Designing a nanobody against a RelE family toxin

The target is the RelE family toxin component of a toxin-antitoxin system from Lactobacillaceae.

Target sequence: MEVNFYQAGCKNFFKKHVQQTDLIKSRITAAIDQERLTGMSKVKLASRHRVNGCPVYEFRLNLGKIGSARLAFTVANEQATVYFISSKLQKSSFSHDVERIIEKIC

Starting nanobody, numbered sequentially along its chain: QLQLVESGGGLVQAGGSLRLSCTASGSASIMGWFRQGPGKEREFVAYIRSSGGSTYYADSVKGRFTISRDNAKNTLYLQMNSLKSEDTAVYYCAAARRFPPGSPVWGKGTRVTVSS

Here is the predicted structure of the unmutated complex.
């Protein structure tokens, strides 16, 4: 599915990986599509809050030499929007950061 | 319930070709192939989306395998060329109709053996 990136939530992560930005975006797109085929076993709710009526999902992605990251996204009309990406892998600190980002959108 | 049936597996010499088929009992928005080699975990091979026909391949098969689909027949194909012994596996078809997909939908698999 097409994936869009919310700049305020994603810019700090992509600044750390400028030369790999296209590769990372491609792997995020493929990971979301692959999770559709495997029953979403690695995907959980990131927050009790919704963005424009959509649930906010999160999952952890292995990016090889770049390391691991966790991301939060919504889906509407077969398009995904990634609202936050972080190298923080602990769920509680990640969820707190996501809620701060999505509160400013609403 | 969506059902998937794979066919086309068999024994082939290294460097040879096979075409796998997967027939679905209904339409799906995304379909793909996974495989499990002897003593290995199941791994992704390729997927194709019904909308726009977008495809994606695992690095190990890129340039050798081609995924395609016939939406009128609800059939997914995997053309496998330049086969290697490392391609020996049970190949599974998978499908999803919508996001979120609910339970995974898998076929029972078709065996491909590549002899050297």
């Amino acid at each position: 599915m097409e994936v869009n990136f919310y700049q305020a939530g994603c810019k700090n992560f992509f600044k750390k990986h400028v030369q790999q930005t296209d590769l990372i975006k491609s792997r995020i797109t493929a990971a979301i599509d692959q999770e559709r085929l495997t029953g979403m076993s690695k995907v959980k709710l990131a927050s009790r809050h919704r963005v424009n009526g959509c649930p906010v999902y999160e999952f952890r992605l292995n990016l090889g030499k770049i390391g691991s990251a966790r991301l939060a996204f919504t889906v509407a009309n077969e398009q995904a929007t990634v609202y936050f990406i972080s190298s923080k892998l602990q769920k509680s600190s990640f969820s707190h950061d996501v809620e701060r980002i999505i509160e400013k959108i609403c | 319930q969506l059902q998937l049936v794979e066919s086309g597996g068999g024994l082939v010499q290294a460097g040879g070709s096979l075409r796998l088929s997967c027939t679905a009992s209904g339409s799906a928005s995304i379909m793909g192939w996974f495989r499990q080699g002897p003593g290995k975990e199941r791994e992704f091979v390729a997927y194709i989306r019904s909308s726009g026909g977008s495809t994606y391949y695992a690095d190990s098969v890129k340039g050798r395998f081609t995924i395609s689909r016939d939406n009128a027949k609800n059939t997914l194909y995997l053309q496998m060329n330049s086969l290697k012994s490392e391609d020996t596996a049970v190949y599974y078809c998978a499908a999803a109709r919508r996001f979120p997909p609910g339970s995974p939908v898998w076929g029972k698999g078709t065996r491909v053996t590549v002899s050297s």

Every structure and binding outcome described here comes from computation, and none from experiment.

1. Problem: The binder's Ile30 rests against target Asp33 and Leu37. What does Ile30→Thr do? Solution: The modelled interaction gets weaker, and the starting design remains the parent sequence. The mutant cannot be placed reliably on the target, so its contacts are unknown. Threonine is smaller and more polar, which plausibly makes it a poorer partner for Leu37.

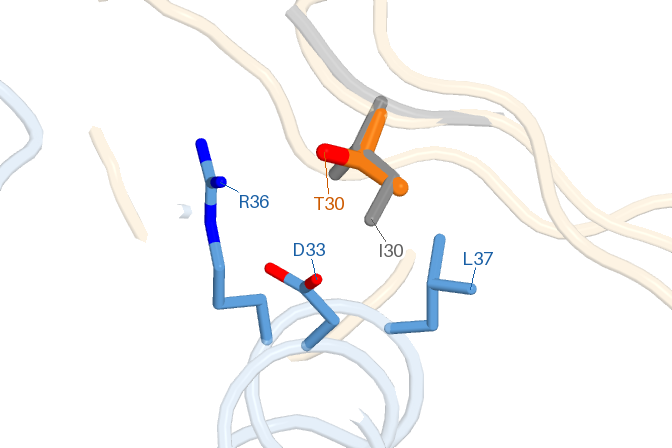
Ile30→Thr overlaid on the parent's pose, with the old side chain in gray, the new one in orange and target Asp33, Arg36 and Leu37 in blue. Here and below, any dashes link polar atoms that lie close in one sampled model; the text goes by what most predictions agree on, which may be fewer bonds.

2. Problem: Binder Arg49 lies against target Met1, while binder Pro100 grazes target Tyr57. How do Arg49→Glu and Pro100→Gly fare together? Solution: They strengthen the modelled interaction, and both enter the parent sequence. Glu49 forms a salt bridge with target Arg36 and a hydrogen bond to the Met1 backbone, although it sits near the target's similarly charged Asp33. Gly100 skims target Gly39 and Met40, and binder Ala96 and Pro101 lose some packing. Pairing with Arg36 may outweigh these costs, but neither substitution is tested alone.

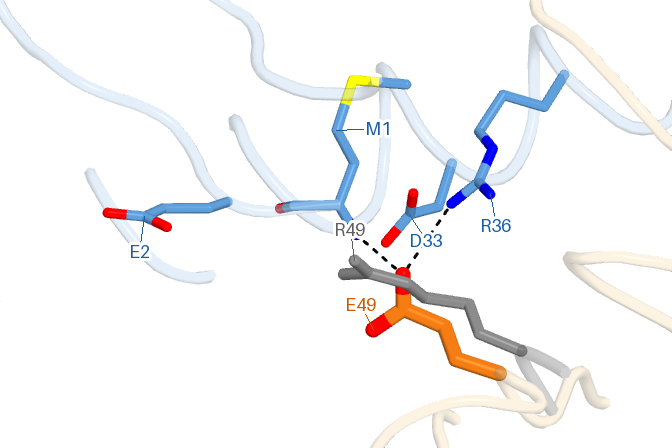
Arg49→Glu beside target Met1, Glu2, Asp33 and Arg36.

3. Problem: Binder Tyr47 covers target Ala30, Asp33 and Gln34 and hydrogen-bonds to Asp33, while binder Tyr56 also meets Ala30. What follows from Tyr47→His with Tyr56→His? Solution: A weaker modelled interaction results, so both tyrosines stay. His56 still meets Ala30. His47 touches target Asp33 and Leu37 but gives up the hydrogen bond and the packing against Ala30 and Gln34. Its shorter reach is a likely cause, though His56 may contribute.

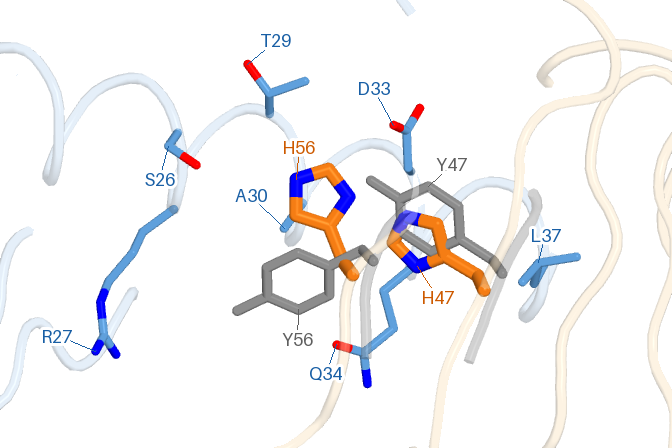
Tyr47→His and Tyr56→His with nearby target residues, including Ala30, Asp33, Gln34 and Leu37.

4. Problem: Binder Ser103 has no lasting contact with the target. Does Ser103→Lys matter? Solution: The modelled interaction weakens, and serine is kept. Lysine finds no steady partner either, while binder Phe99 gains contact with target Ile32, and binder Pro104 with target Thr38. These contacts do not explain the loss.

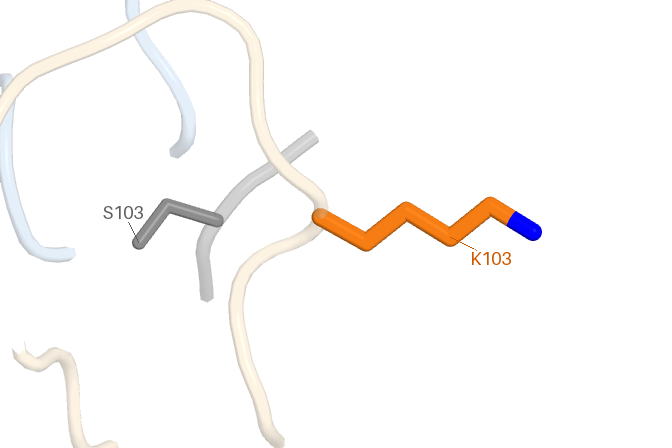
Ser103→Lys, with no target residue near enough to draw.

5. Problem: Binder Ala94 only brushes target Leu37. What happens with the larger side chain of Ala94→Tyr? Solution: The modelled interaction becomes much weaker, and alanine stays. No dependable binding arrangement emerges for this mutant. One reasonable inference is that the space beside Leu37 accommodates a methyl group but not an aromatic ring.

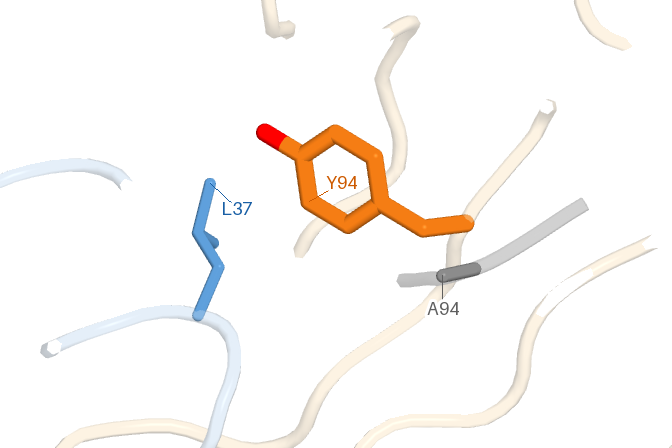
Ala94→Tyr next to target Leu37.

6. Problem: Binder Ile30 now contacts target Asp33, Arg36 and Leu37, and binder Ala94 just reaches Leu37. What if Ile30→Met accompanies Ala94→Tyr? Solution: Again the modelled interaction is far weaker than the parent's, and neither substitution is kept. The mutant's placement is uncertain. Since Tyr94 causes a large loss by itself, we learn little about methionine except that it offers no rescue.

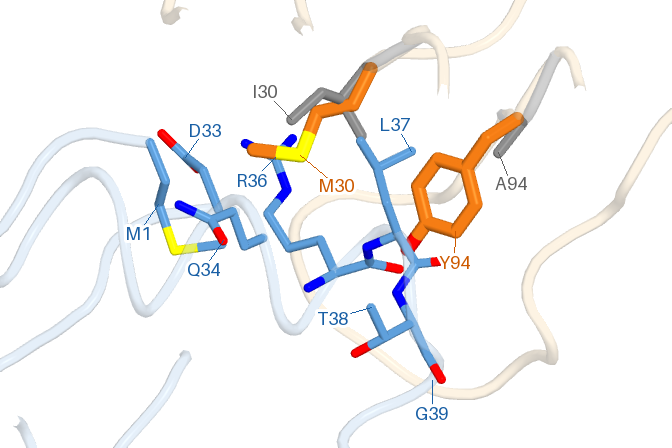
Ile30→Met and Ala94→Tyr overlaid on the parent's pose, among target residues including Asp33, Arg36 and Leu37.

7. Problem: Binder Arg98 holds no steady contact with the target. What comes of removing its side chain through Arg98→Gly? Solution: The modelled interaction gets stronger, and Gly98 joins the parent sequence. Its faint contact with target Arg36 hardly explains the gain. Glycine may let the loop settle more comfortably, or losing a positive charge near Arg36 may help in this sequence.

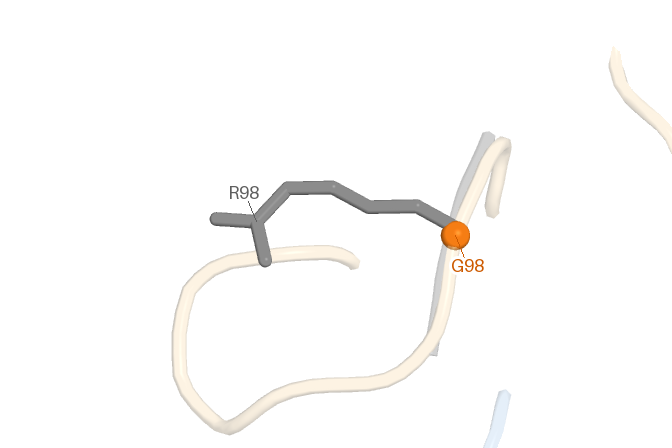
Arg98→Gly, with no target residue close enough to appear.

8. Problem: Binder Glu49 pairs with target Arg36 and bonds to the backbone of target Met1, while binder Gly98 grazes Arg36. Where do Glu49→Arg and Gly98→Tyr lead? Solution: They lead to a much weaker modelled interaction, and the parent sequence stands. Arg49 keeps the backbone bond, lies against Met1 and forms a salt bridge with target Asp33. Tyr98 skims target Arg36 and Glu78, and binder Ala96 regains contact with Arg36. The cost could come from placing a positive charge near Arg36, from restricting the loop, or from both.

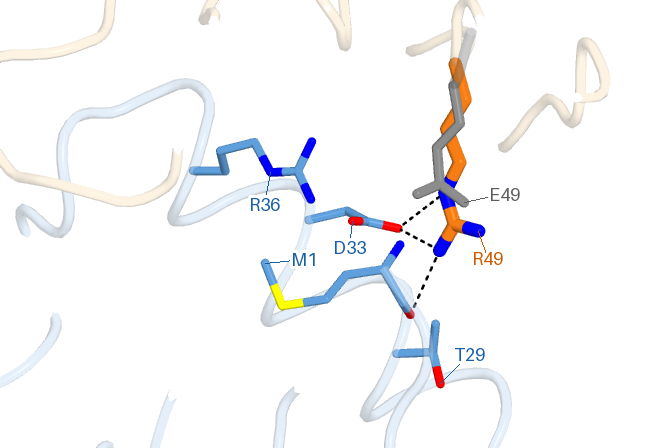
Glu49→Arg among target Met1, Thr29, Asp33 and Arg36.

9. Problem: Binder Ile30 touches target Asp33, Arg36 and Leu37, and binder Phe99 nestles among target Glu35, Arg36, Met40, Tyr57, Phe73 and Val75. What is the effect of Ile30→Val with Phe99→Tyr? Solution: The pair weakens the modelled interaction and is dropped. Val30 loses Asp33. Tyr99 keeps Arg36 but otherwise shifts to target Met1 and Glu78, while binder Gly98 and Pro101 pick up contacts. The added hydroxyl may suit the largely hydrophobic pocket poorly, though the shorter valine could share the blame.

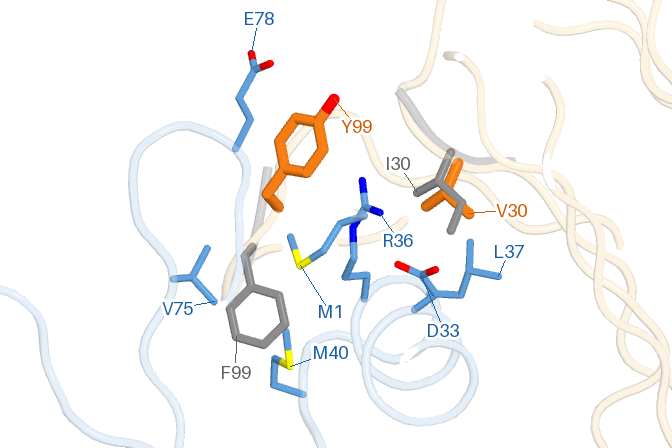
Phe99→Tyr and Ile30→Val with target Met1, Asp33, Arg36, Leu37, Met40, Val75 and Glu78.

10. Problem: Binder Gly98 lies just within reach of target Arg36. How does Gly98→Leu compare? Solution: The modelled interaction weakens sharply, so glycine remains. Leucine makes no lasting contact with the target. It probably restricts or crowds the loop while offering no packing in return.

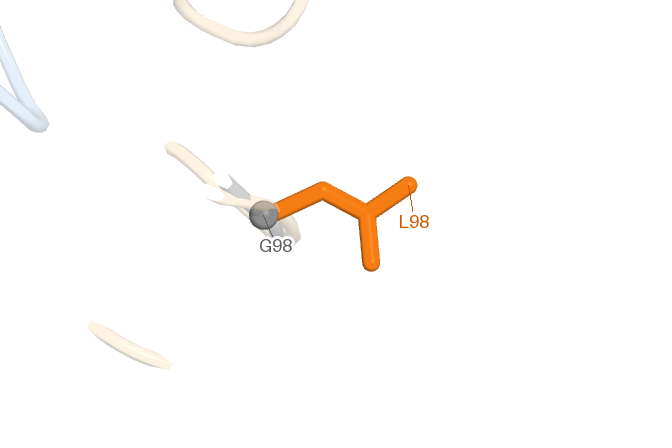
Gly98→Leu, with no target residue within drawing distance.

11. Problem: Binder Glu49 bonds to target Arg36 and the Met1 backbone, close to the target's negative Asp33. Binder Pro104 rests on target Leu37 and Gly39. What do Glu49→Tyr and Pro104→Ser bring? Solution: The modelled interaction grows stronger, and this mutant becomes the parent sequence. Tyr49 keeps the backbone bond, lies against Met1 and Asp33, and hydrogen-bonds to both Asp33 and Arg36. Ser104 stays against Leu37 and bonds to the backbones of Leu37 and Gly39. Elsewhere in the binder, Tyr47 reaches Leu37, Ala96 meets Arg36, and the Gly98 backbone bonds to Arg36. A neutral hydroxyl can both donate and accept hydrogen bonds, which may suit the opposite charges beside Tyr49, but the credit belongs to the pair.

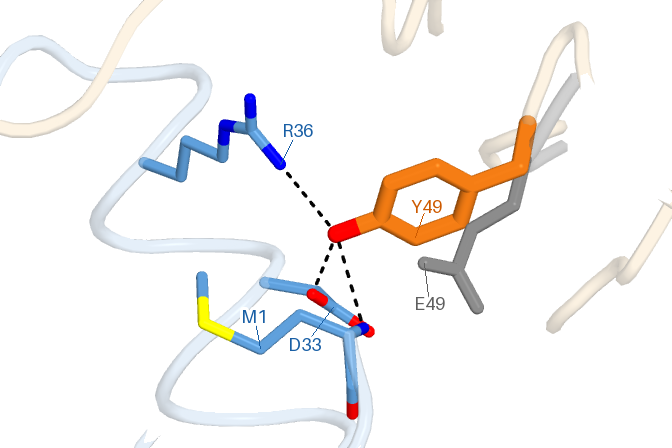
Glu49→Tyr beside target Met1, Asp33 and Arg36.

12. Problem: Binder Tyr47 now spans target Ala30, Asp33, Gln34 and Leu37, with a hydrogen bond to Asp33. What does Tyr47→Arg change? Solution: It makes the modelled interaction weaker, and tyrosine is retained. Arg47 forms a salt bridge with Asp33 but loses the ring's packing. Broad coverage of this helix appears to be worth more than the charge pair.

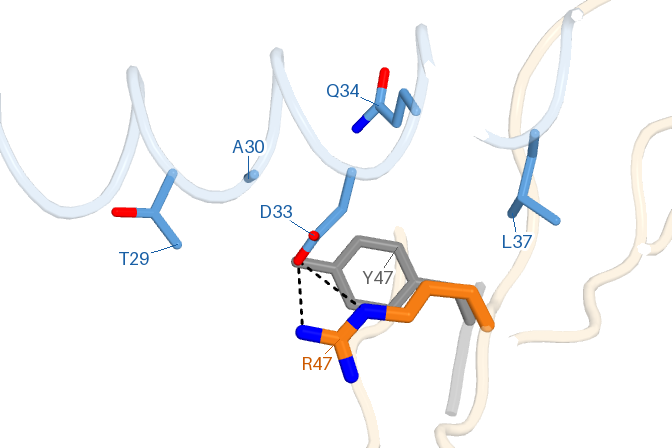
Tyr47→Arg facing target Thr29, Ala30, Asp33, Gln34 and Leu37.

13. Problem: Binder Ile30 sits against target Asp33, Arg36 and Leu37, while binder Gly100 skims target Gly39 and Met40. How do Ile30→Leu and Gly100→Leu turn out? Solution: The modelled interaction gets weaker, and neither is carried forward. Both leucines keep their predecessors' contacts, and binder Gly102 and Trp106 even gain hydrogen bonds to the target backbone. The contacts leave the loss unexplained, though reduced loop flexibility at position 100 is a possibility.

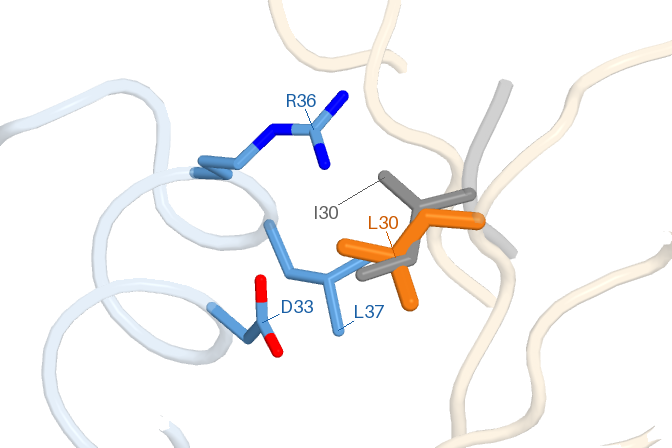
Ile30→Leu against target Asp33, Arg36 and Leu37.

14. Problem: Binder Ser50 has no steady target partner, and the backbone of binder Gly98 bonds to target Arg36. What results from Ser50→Ala with Gly98→Arg? Solution: The modelled interaction is about unchanged, and the parent sequence is kept. Arg98 only brushes target Arg36 and Glu78, but the backbone of binder Arg97 now bonds to Arg36. That replacement bond may explain why arginine is tolerated here although glycine improves on it in mutant 7. An effect of Ala50 cannot be excluded.

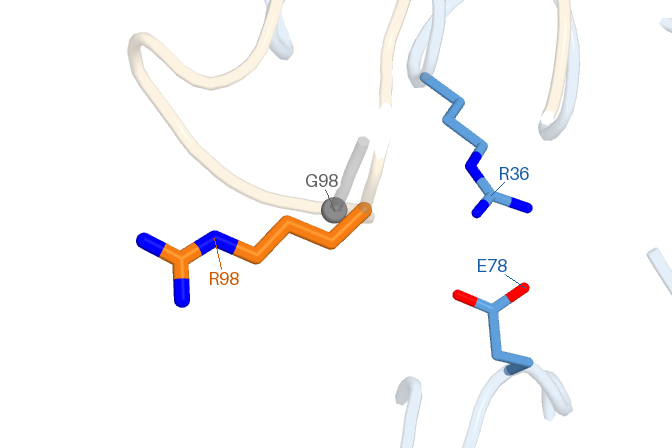
Gly98→Arg near target Arg36 and Glu78.

15. Problem: Binder Tyr49 hydrogen-bonds to target Met1, Asp33 and Arg36, and binder Ser104 to the backbones of target Leu37 and Gly39. What happens with Tyr49→Arg and Ser104→Gly? Solution: A far weaker modelled interaction follows, and both are discarded. Arg49 touches Met1 and forms a salt bridge with Asp33, but has no bond to Arg36. Gly104 makes only glancing contacts. Binder Tyr47 loses Leu37 and binder Gly98 loses its backbone bond, although binder Ala94, Ala96 and Ser103 gain contacts. Dismantling hydrogen bonds at both substituted sites probably outweighs those gains.

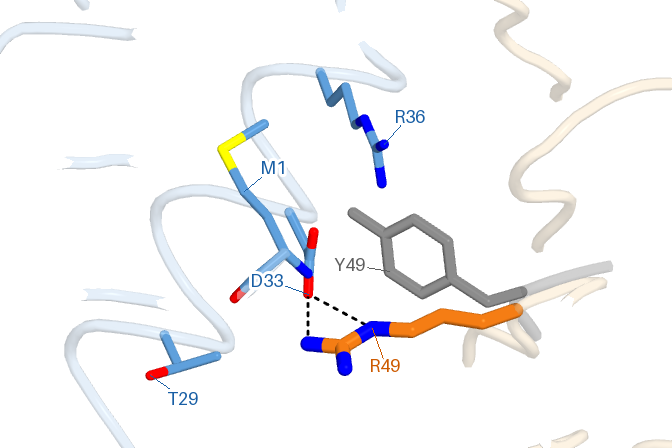
Tyr49→Arg among target Met1, Thr29, Asp33 and Arg36.

16. Problem: Binder Ser29 lightly touches target Arg36 and Glu78, and binder Ile30 contacts target Asp33, Arg36 and Leu37. What do Ser29→Pro and Ile30→Leu do together? Solution: The modelled interaction holds roughly steady, and the parent sequence stays. Pro29 grazes Arg36, Leu30 keeps isoleucine's partners, and binder Ala96 gains Leu37. Leucine thus seems acceptable here, which points toward Leu100 as the trouble in mutant 13, unless proline is masking a loss.

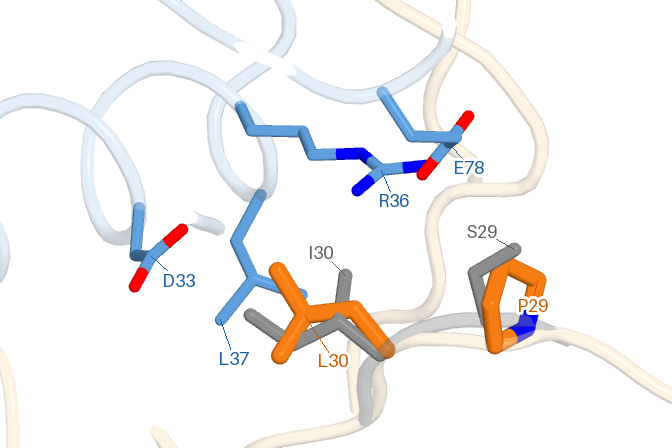
Ile30→Leu and Ser29→Pro with target Asp33, Arg36, Leu37 and Glu78.

17. Problem: Binder Tyr56 leans on target Ala30, and binder Phe99 sits among target Met1, Ile32, Arg36, Met40, Tyr57, Phe73 and Val75. How do Tyr56→Thr and Phe99→Ile fare? Solution: The modelled interaction weakens, so both rings stay. Thr56 scarcely reaches Ala30, and Ile99 retains only Arg36 and Val75. The smaller side chains probably leave too much surface uncovered, though their separate costs are unknown.

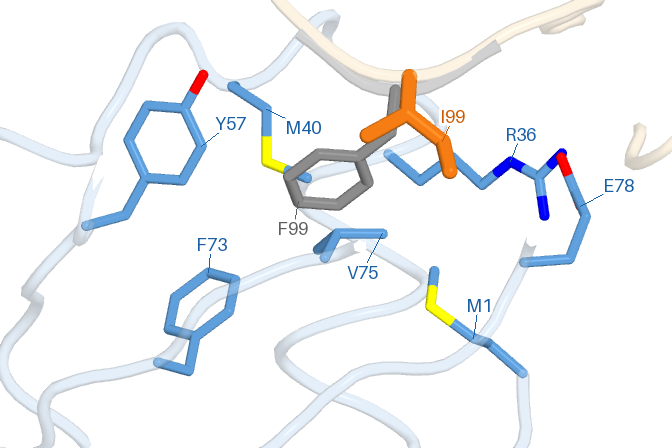
Phe99→Ile with target Met1, Arg36, Met40, Tyr57, Phe73, Val75 and Glu78.

The best design overall is mutant 11, which differs from the start by Arg49→Tyr, Arg98→Gly, Pro100→Gly and Pro104→Ser. Its modelled interaction is far stronger than the starting design's, and its interface is predicted with moderate confidence.

Final sequence: QLQLVESGGGLVQAGGSLRLSCTASGSASIMGWFRQGPGKEREFVAYIYSSGGSTYYADSVKGRFTISRDNAKNTLYLQMNSLKSEDTAVYYCAAARGFGPGSSVWGKGTRVTVSS

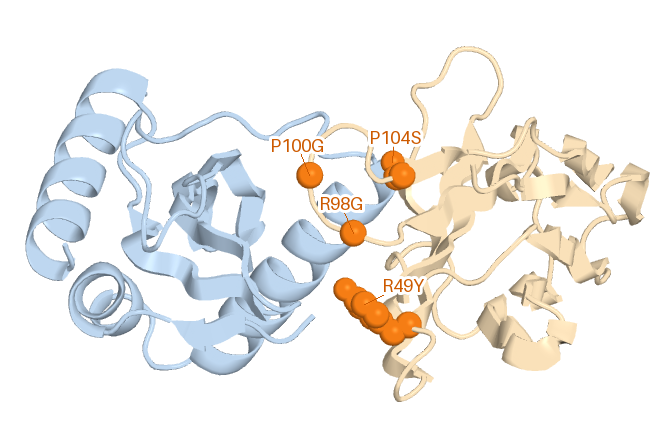
The whole final complex, with the target in pale blue, the binder in pale orange and side chains that differ from the start as orange spheres.

What, then, does this target want from a binder? The predictions favor broad packing along its helix from Ala30 to Thr38. The binder supplies this through Tyr47 and an aliphatic side chain at position 30, either isoleucine or apparently leucine, supported by Phe34, Phe44, Tyr56, Ala96 and Trp106. At binder position 99, they favor phenylalanine for the pocket lined by target Ile32, Met40, Tyr57, Phe73 and Val75.

For polar contacts, the favored combination is binder Tyr49, bridging target Asp33 and Arg36, with binder Ser104 bonding to the target backbone. Glycines at binder positions 98 and 100 appear to suit the loop. The evidence for positions 49, 56, 99, 100 and 104 comes only from paired substitutions.

In the binder, the predictions disfavor threonine at 30, arginine at 47, lysine at 103 and especially tyrosine at 94 or leucine at 98. They also argue against trading existing contacts for a salt bridge to target Asp33: every mutant that gains one, through arginine at 47 or 49, has a weaker modelled interaction.